The surface covered by the binder lay across a set of strands and a neighbouring helix of a DNA mismatch repair protein from Microbacterium, possibly a single domain of that protein. It offered a mixture of aromatic rings, arginines and aspartates.

Target sequence: MVTTTPISGAPRLRANLGLRLAAIGAHRWRVVDAAGLIVGHIDEFRTARGIRYRALRYHAGSRAFRELGAFWSLDDAVDCLRYAR

Starting design, a 94-residue minibinder: RSLSDYPRVKLLLSEANPDEPVTVDAAAAKLLEEHRREIREKLASAGLGEAAETVLRRIESGGKPPDPDDTLLALPPFEARGRRYRAHVFARRD

In silico complex, binder last:
Amino acid sequence: MVTTTPISGAPRLRANLGLRLAAIGAHRWRVVDAAGLIVGHIDEFRTARGIRYRALRYHAGSRAFRELGAFWSLDDAVDCLRYAR
Amino acid sequence: RSLSDYPRVKLLLSEANPDEPVTVDAAAAKLLEEHRREIREKLASAGLGEAAETVLRRIESGGKPPDPDDTLLALPPFEARGRRYRAHVFARRD
């Protein structure tokens, strides 16, 4: 069952590593660095085994966000975006 | 040794897509061997040569390659303890 009512407010990251989350939908966040540049998106979704966080990177060649991975924690999804750049 | 002893190397495990085919053939084996050599070279040039074998052993337990442009190494997806995983290996340059 997909969760339709997430907990309000942005989920907290384990540590302030120069990235922050800005909500752009009920289940989607923009990840922004200290300079204000968009690093990628996080998309929350539910599976039969619980909640997952999809790390998304904009790929200019295809003009679309591409999934880098679906993680069990928000911190890991953000780390994926941090390290993939 | 654990990967936590090598702070500039990050291994992240994500859930593999349930509908994603797992293909094991000669082309995948050859690609894996080419990535092994590349990982050794990149980690050694970053001063992390000791971490190379640890990273390779963890990756060889399985993992789906992400986009090669976005990560250092990708492997086929693997299954452990009822979960399907993809491995993402990154190395930061300083």

Every structure here was computed, and every verdict on binding came from a prediction of the interface, with nothing measured. The starting design could not be placed on the target with confidence. Each mutant was built on, and compared with, the best design so far, called the parent.

Upon the binder mutations P18R, T71G and P76I, the complex was predicted to form far more readily. A well-defined binding mode appeared, yet the new residues contributed little direct contact. R18, in a loop, and I76, in the second strand, had no lasting partner, while the loop residue G71 only grazed the target's Y83 and A84. Replacing proline frees the backbone and restores an amide hydrogen, and glycine permits unusual turns, so the benefit may have come through the binder's own shape. No single mutation could be credited. All three were carried forward in the new parent.

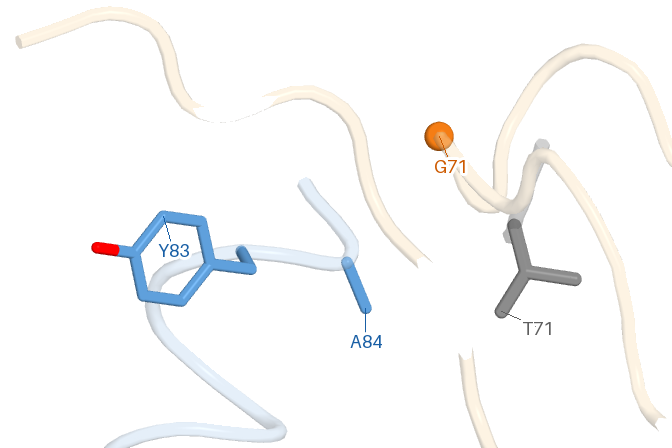
Binder mutation T71G beside target Y83 and A84, with the old side chain gray, the new one orange and the target's residues blue, as in all the close-ups. Only one of the repeated predictions is pictured each time, with dashes for its possible hydrogen bonds; the text counts only contacts that most of the models share.

L12W was a large predicted loss for binding. In the parent, L12 projected from the binder's first strand and nestled among the target's F71, D76, D79 and C80. With tryptophan there, the binder could no longer be placed reliably. Both residues are hydrophobic, but the broad, rigid indole probably did not fit a space that suited leucine.

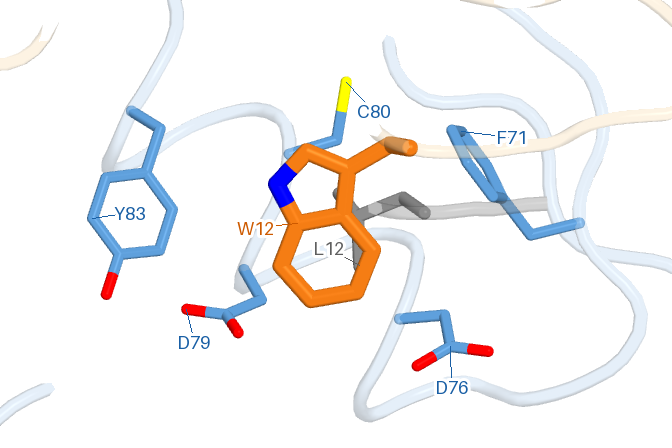
Binder mutation L12W with target F71, D76, D79, C80 and Y83.

Variant L12A was classed by the prediction as strongly affinity-lowering. Alanine still touched the target's F71 and D76 but fell short of D79 and C80. Elsewhere, the binder's L13 backbone gained a hydrogen bond and its K42 a salt bridge, both to target D76, and binder F90 traded target A84 for C80. The salt bridge from binder D70 to target R66 disappeared, as did a close approach of like charges between binder R83 and target R52. The new polar contacts evidently did not make up for an underfilled site. With the tryptophan result, this suggested that position 12 needed a close fit.

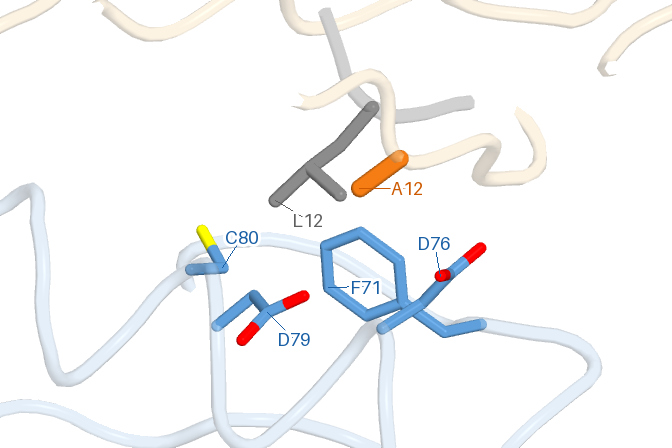
Binder mutation L12A with target F71, D76, D79 and C80.

When the binder took on S14L, its predicted engagement with the target was severely impaired. S14, also in the first strand, had lain against the target's G69 and F71, and the leucine mutant had no dependable binding mode. Because glycine has no side chain, a residue facing it can come very close to the target's backbone. Serine probably suited that close approach, whereas leucine may have held the chains apart.

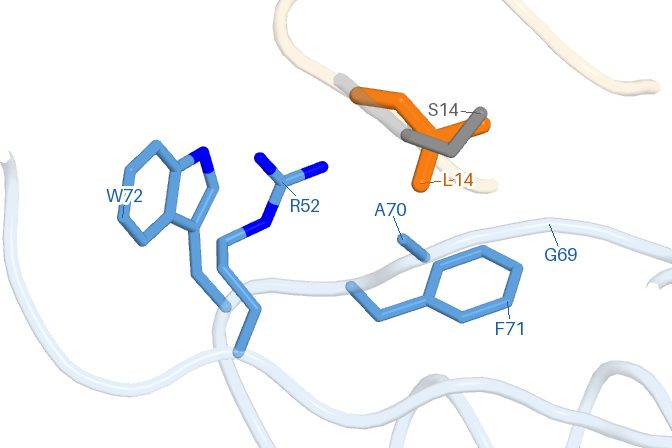
Binder mutation S14L with target R52, G69, A70, F71 and W72.

The model's output for K10Y was impaired binding, a clear decline though a less drastic one. The first-strand lysine had done two jobs, forming a salt bridge with target D79 and resting against target Y83. Tyrosine kept the Y83 contact but lost D79. Binder L12 also exchanged target D76 for Y83, while binder D70 gained a hydrogen bond to target H59 and a contact with L68. The likeliest reading was that a ring could stand in for the hydrocarbon stem of lysine but not for its charge.

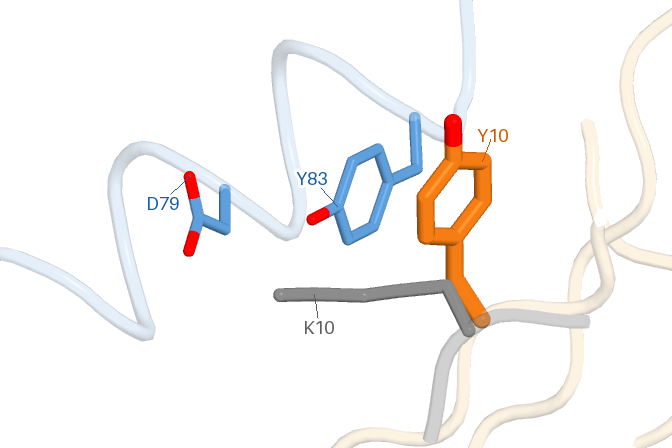
Binder mutation K10Y with target D79 and Y83.

For the mutant combining L12H, L13F and F90E, predicted affinity came out far behind the parent's, and no trustworthy complex emerged. Histidine put a polar ring into leucine's snug site. Phenylalanine enlarged a first-strand residue that had only brushed the target's F71 and W72. In the third strand, glutamate replaced a ring that had lain against target Y83 and A84, bringing a charge that is costly to bury. Any of these could have done harm, and their shares could not be separated.

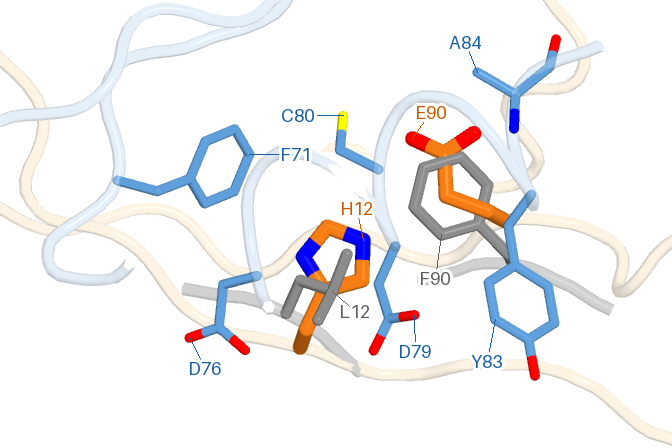
Binder mutations L12H and F90E, laid onto the parent's pose, with target F71, D76, D79, C80, Y83 and A84.

Upon K10E, R83K and Y85H, the modelled complex formed far less readily, and the binder's position became uncertain. K10E turned the partner of target D79 into a like charge. In the third strand, binder R83 had touched target R49 while lying close to the positive charges of both R49 and R52, and lysine would not have removed that repulsion. Binder Y85 had leaned on target W72, for which histidine offered a smaller, more polar ring. The charge reversal was a natural suspect, but it was not tested alone.

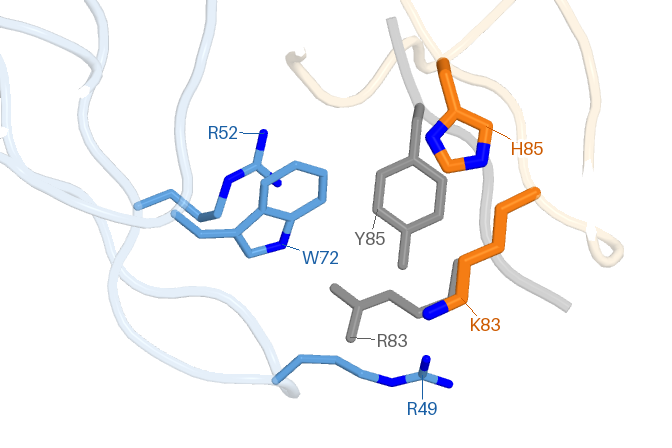
Binder mutations R83K and Y85H with target R49, R52 and W72.

Together, L13F, S14P and D70R were a heavy loss for predicted binding, leaving no credible placement. L13F again added bulk at a lightly contacting position. Proline at 14 removed a backbone amide hydrogen and may have distorted the strand where it passed the target's G69 and F71. In the loop, D70R replaced an acid paired with target R66 by a residue expected to repel it. The outcome belonged to the three as a group.

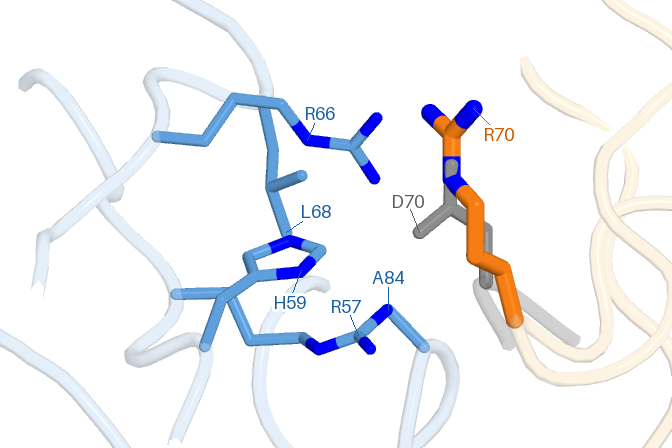
Binder mutation D70R, laid onto the parent's pose, with target R57, H59, R66, L68 and A84.

The variant carrying D67Y, G71D and R83W was computed to be sharply affinity-lowering, and it settled into no convincing complex. The binder's loop residue D67 had also formed a salt bridge with target R66, which tyrosine could not do. G71D put a charged side chain near target Y83 and A84 and limited the loop's freedom. R83W removed a positive charge from beside target R49 and R52, which might seem helpful, but any benefit was hidden by its bulk or by the accompanying mutations.

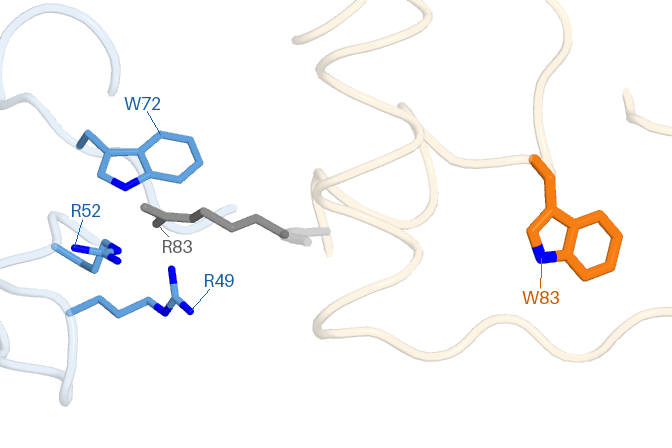
Binder mutation R83W, laid onto the parent's pose, with target R49, R52 and W72.

Once the binder took on E15R, Y85F and R86Y, its expected engagement was greatly impaired, and the model could not position it with assurance. E15, in the first strand, had made a salt bridge with target R52, a backbone-to-backbone hydrogen bond with A70 and a contact with W72. Arginine could in principle keep the backbone bond, but it would face R52 with the same charge. Y85F merely removed a hydroxyl from the ring beside W72, and binder R86 had only skimmed the target's L68, G69 and A70. Chemistry pointed to E15R, although the other two could not be cleared.

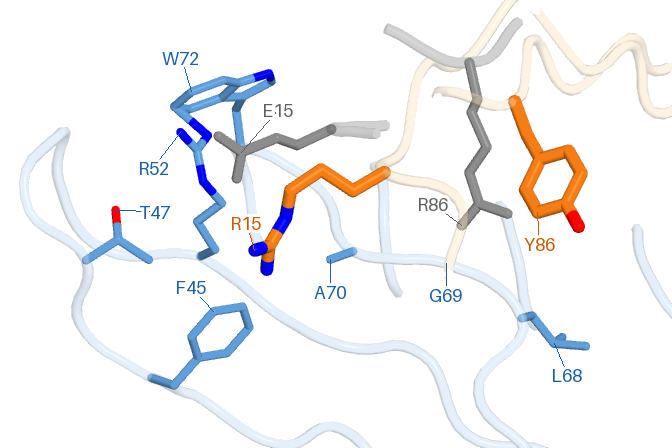
Binder mutations E15R and R86Y with target F45, T47, R52, L68, G69, A70 and W72.

For L13Q, the model returned essentially unaltered binding. Glutamine brushed the target's F71 and W72 just as leucine had. Binder F90 picked up target C80, and binder R83 let go of target R49. Side chains alternate between the two faces of a strand, which may explain why position 13 accepted a polar residue while its neighbours on either side were so sensitive. With no clear gain, the parent kept its leucine.

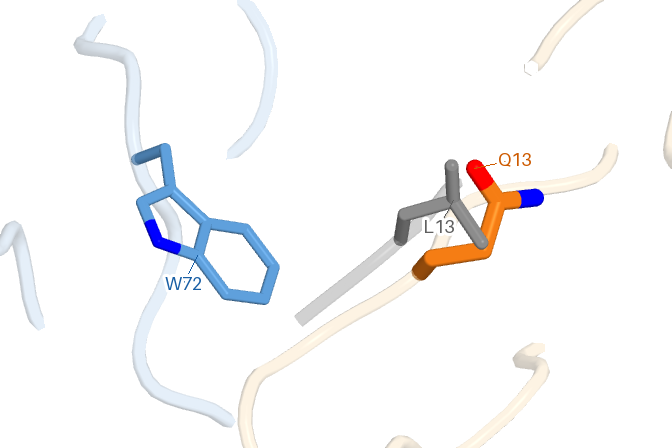
Binder mutation L13Q with target W72.

The computed affinity of K10G came out well behind that of the parent, with no reliable binding mode. Glycine removed both the charge that paired with target D79 and the stem that touched Y83, and it also tends to destabilize strands. This fitted the milder decline with tyrosine, which had preserved one of lysine's two jobs.

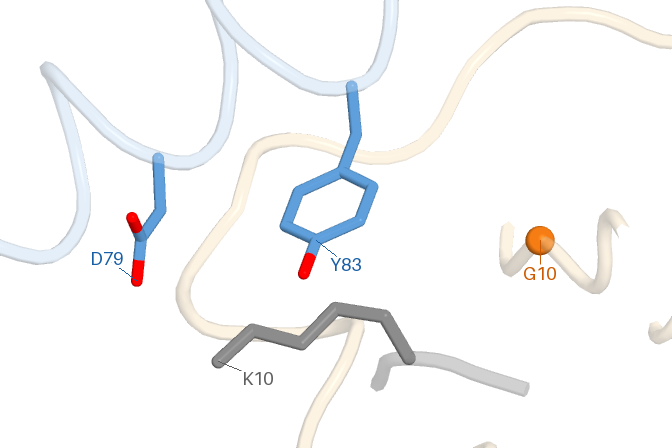
Binder mutation K10G, laid onto the parent's pose, with target D79 and Y83.

Upon L12Y, the complex was predicted to form much less readily. Tyrosine kept the target's D76, D79 and C80 and reached Y83, but it lost F71. Binder F90 gained target C80, while binder K10 lost its contact and salt bridge with D79. The longer ring apparently sat differently from leucine and disturbed its neighbour, so reaching a new partner came at the price of established ones.

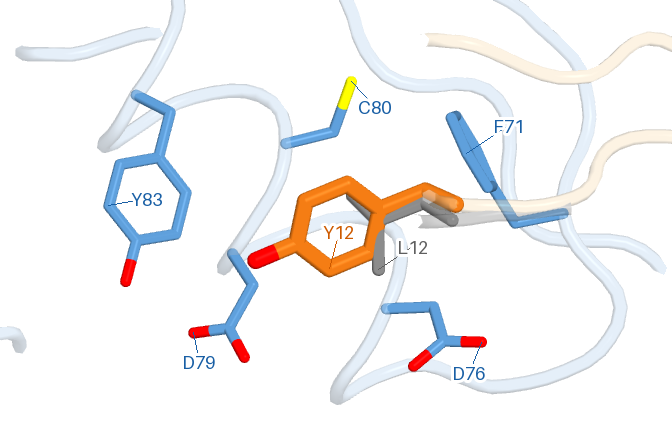
Binder mutation L12Y with target D76, D79, C80, Y83 and F71.

P77V was a clear gain for predicted binding. Neither proline nor valine at this second-strand position made a lasting contact with the target. The one contact gained was between binder F90 and target C80, but that had also appeared with L12A, L13Q and L12Y, so it hardly explained the result. Valine favors strands and proline interrupts them, so a better-ordered binder sheet was a plausible cause. P77V was carried forward, and this mutant became the parent.

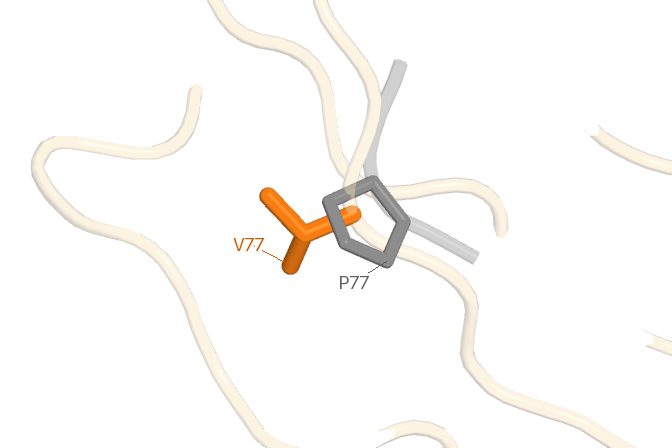
Binder mutation P77V, with no target residue close enough to be drawn.

The variant with K10Y, E15V and A46R was predicted to be strongly affinity-lowering, and its placement on the target was unresolved. In this parent, K10 still paired with target D79 and touched Y83, though it also lay near the like charge of target R14. Tyrosine gave up that salt bridge, and valine at 15 gave up the one to target R52. A46, in the binder's first helix, had no regular target partner. K10Y alone had hurt the earlier parent less, suggesting that one or both companions added to the damage.

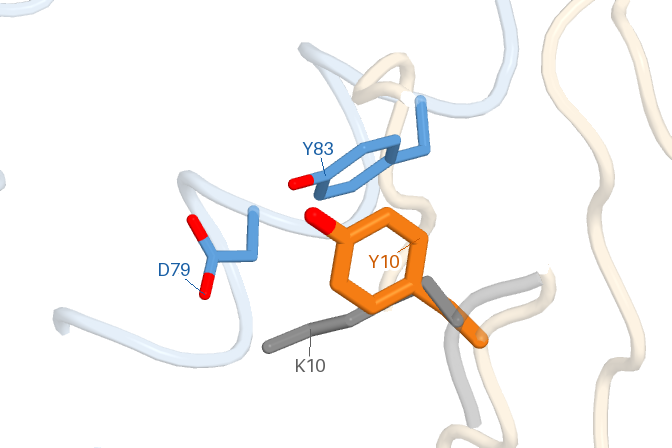
Binder mutation K10Y, laid onto the parent's pose, with target D79 and Y83.

When the binder took on A46H, its modelled engagement was badly impaired. Neither alanine nor histidine held a persistent contact with the target, so the contacts did not explain this. Alanine is compact and favors helices, and a larger ring may have upset the binder's own packing.

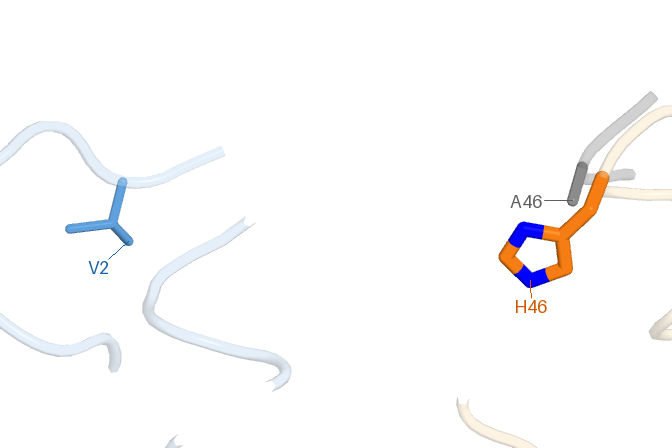
Binder mutation A46H with target V2.

The best design overall was therefore the one carrying P18R, T71G, P76I and P77V. It had a confidently modelled interface and was predicted to bind far better than the start.

Final sequence: RSLSDYPRVKLLLSEANRDEPVTVDAAAAKLLEEHRREIREKLASAGLGEAAETVLRRIESGGKPPDPDDGLLALIVFEARGRRYRAHVFARRD

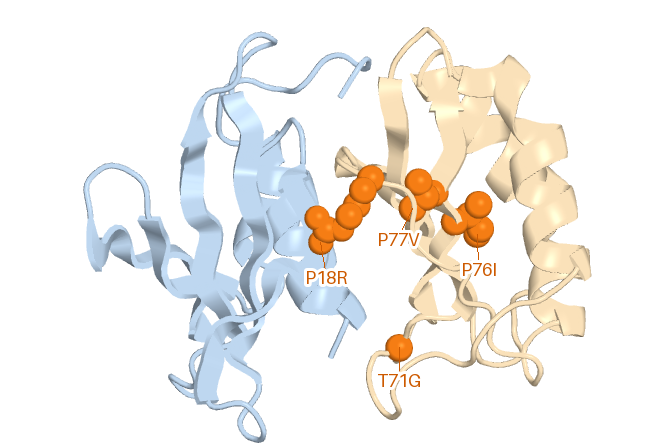
The whole final complex, with the target pale blue, the binder pale orange and the side chains that differ from the start shown as orange spheres.

For this target, the predictions favored an interface carried by the binder's first and third strands. Position 10 called for a long, positive side chain able to pair with target D79 and lie against Y83. Position 12 called for a medium-sized aliphatic residue among target F71, C80 and D79, with leucine beating alanine, tyrosine and tryptophan. At 14, a small serine suited the close approach to target G69, A70 and F71, while position 13 tolerated glutamine.

Other preferences rested on the modelled contacts and on combined mutations, and were less certain. These were an acid at 15 facing target R52, with its backbone bonded to A70, an acid at 67 facing target R66, and aromatic rings at 85 against target W72 and at 90 against C80, Y83 and A84. Binder H88 and R92, never mutated, added contacts with target F71 and Y83 respectively.

The predictions argued against resizing the side chain at 12, adding bulk at 14, removing or reversing the paired charges, and placing histidine at 46. The mutations they rewarded made little or no direct contact, and three of the four replaced prolines, which suggested that this target favored a binder whose backbone presented its existing contact residues well.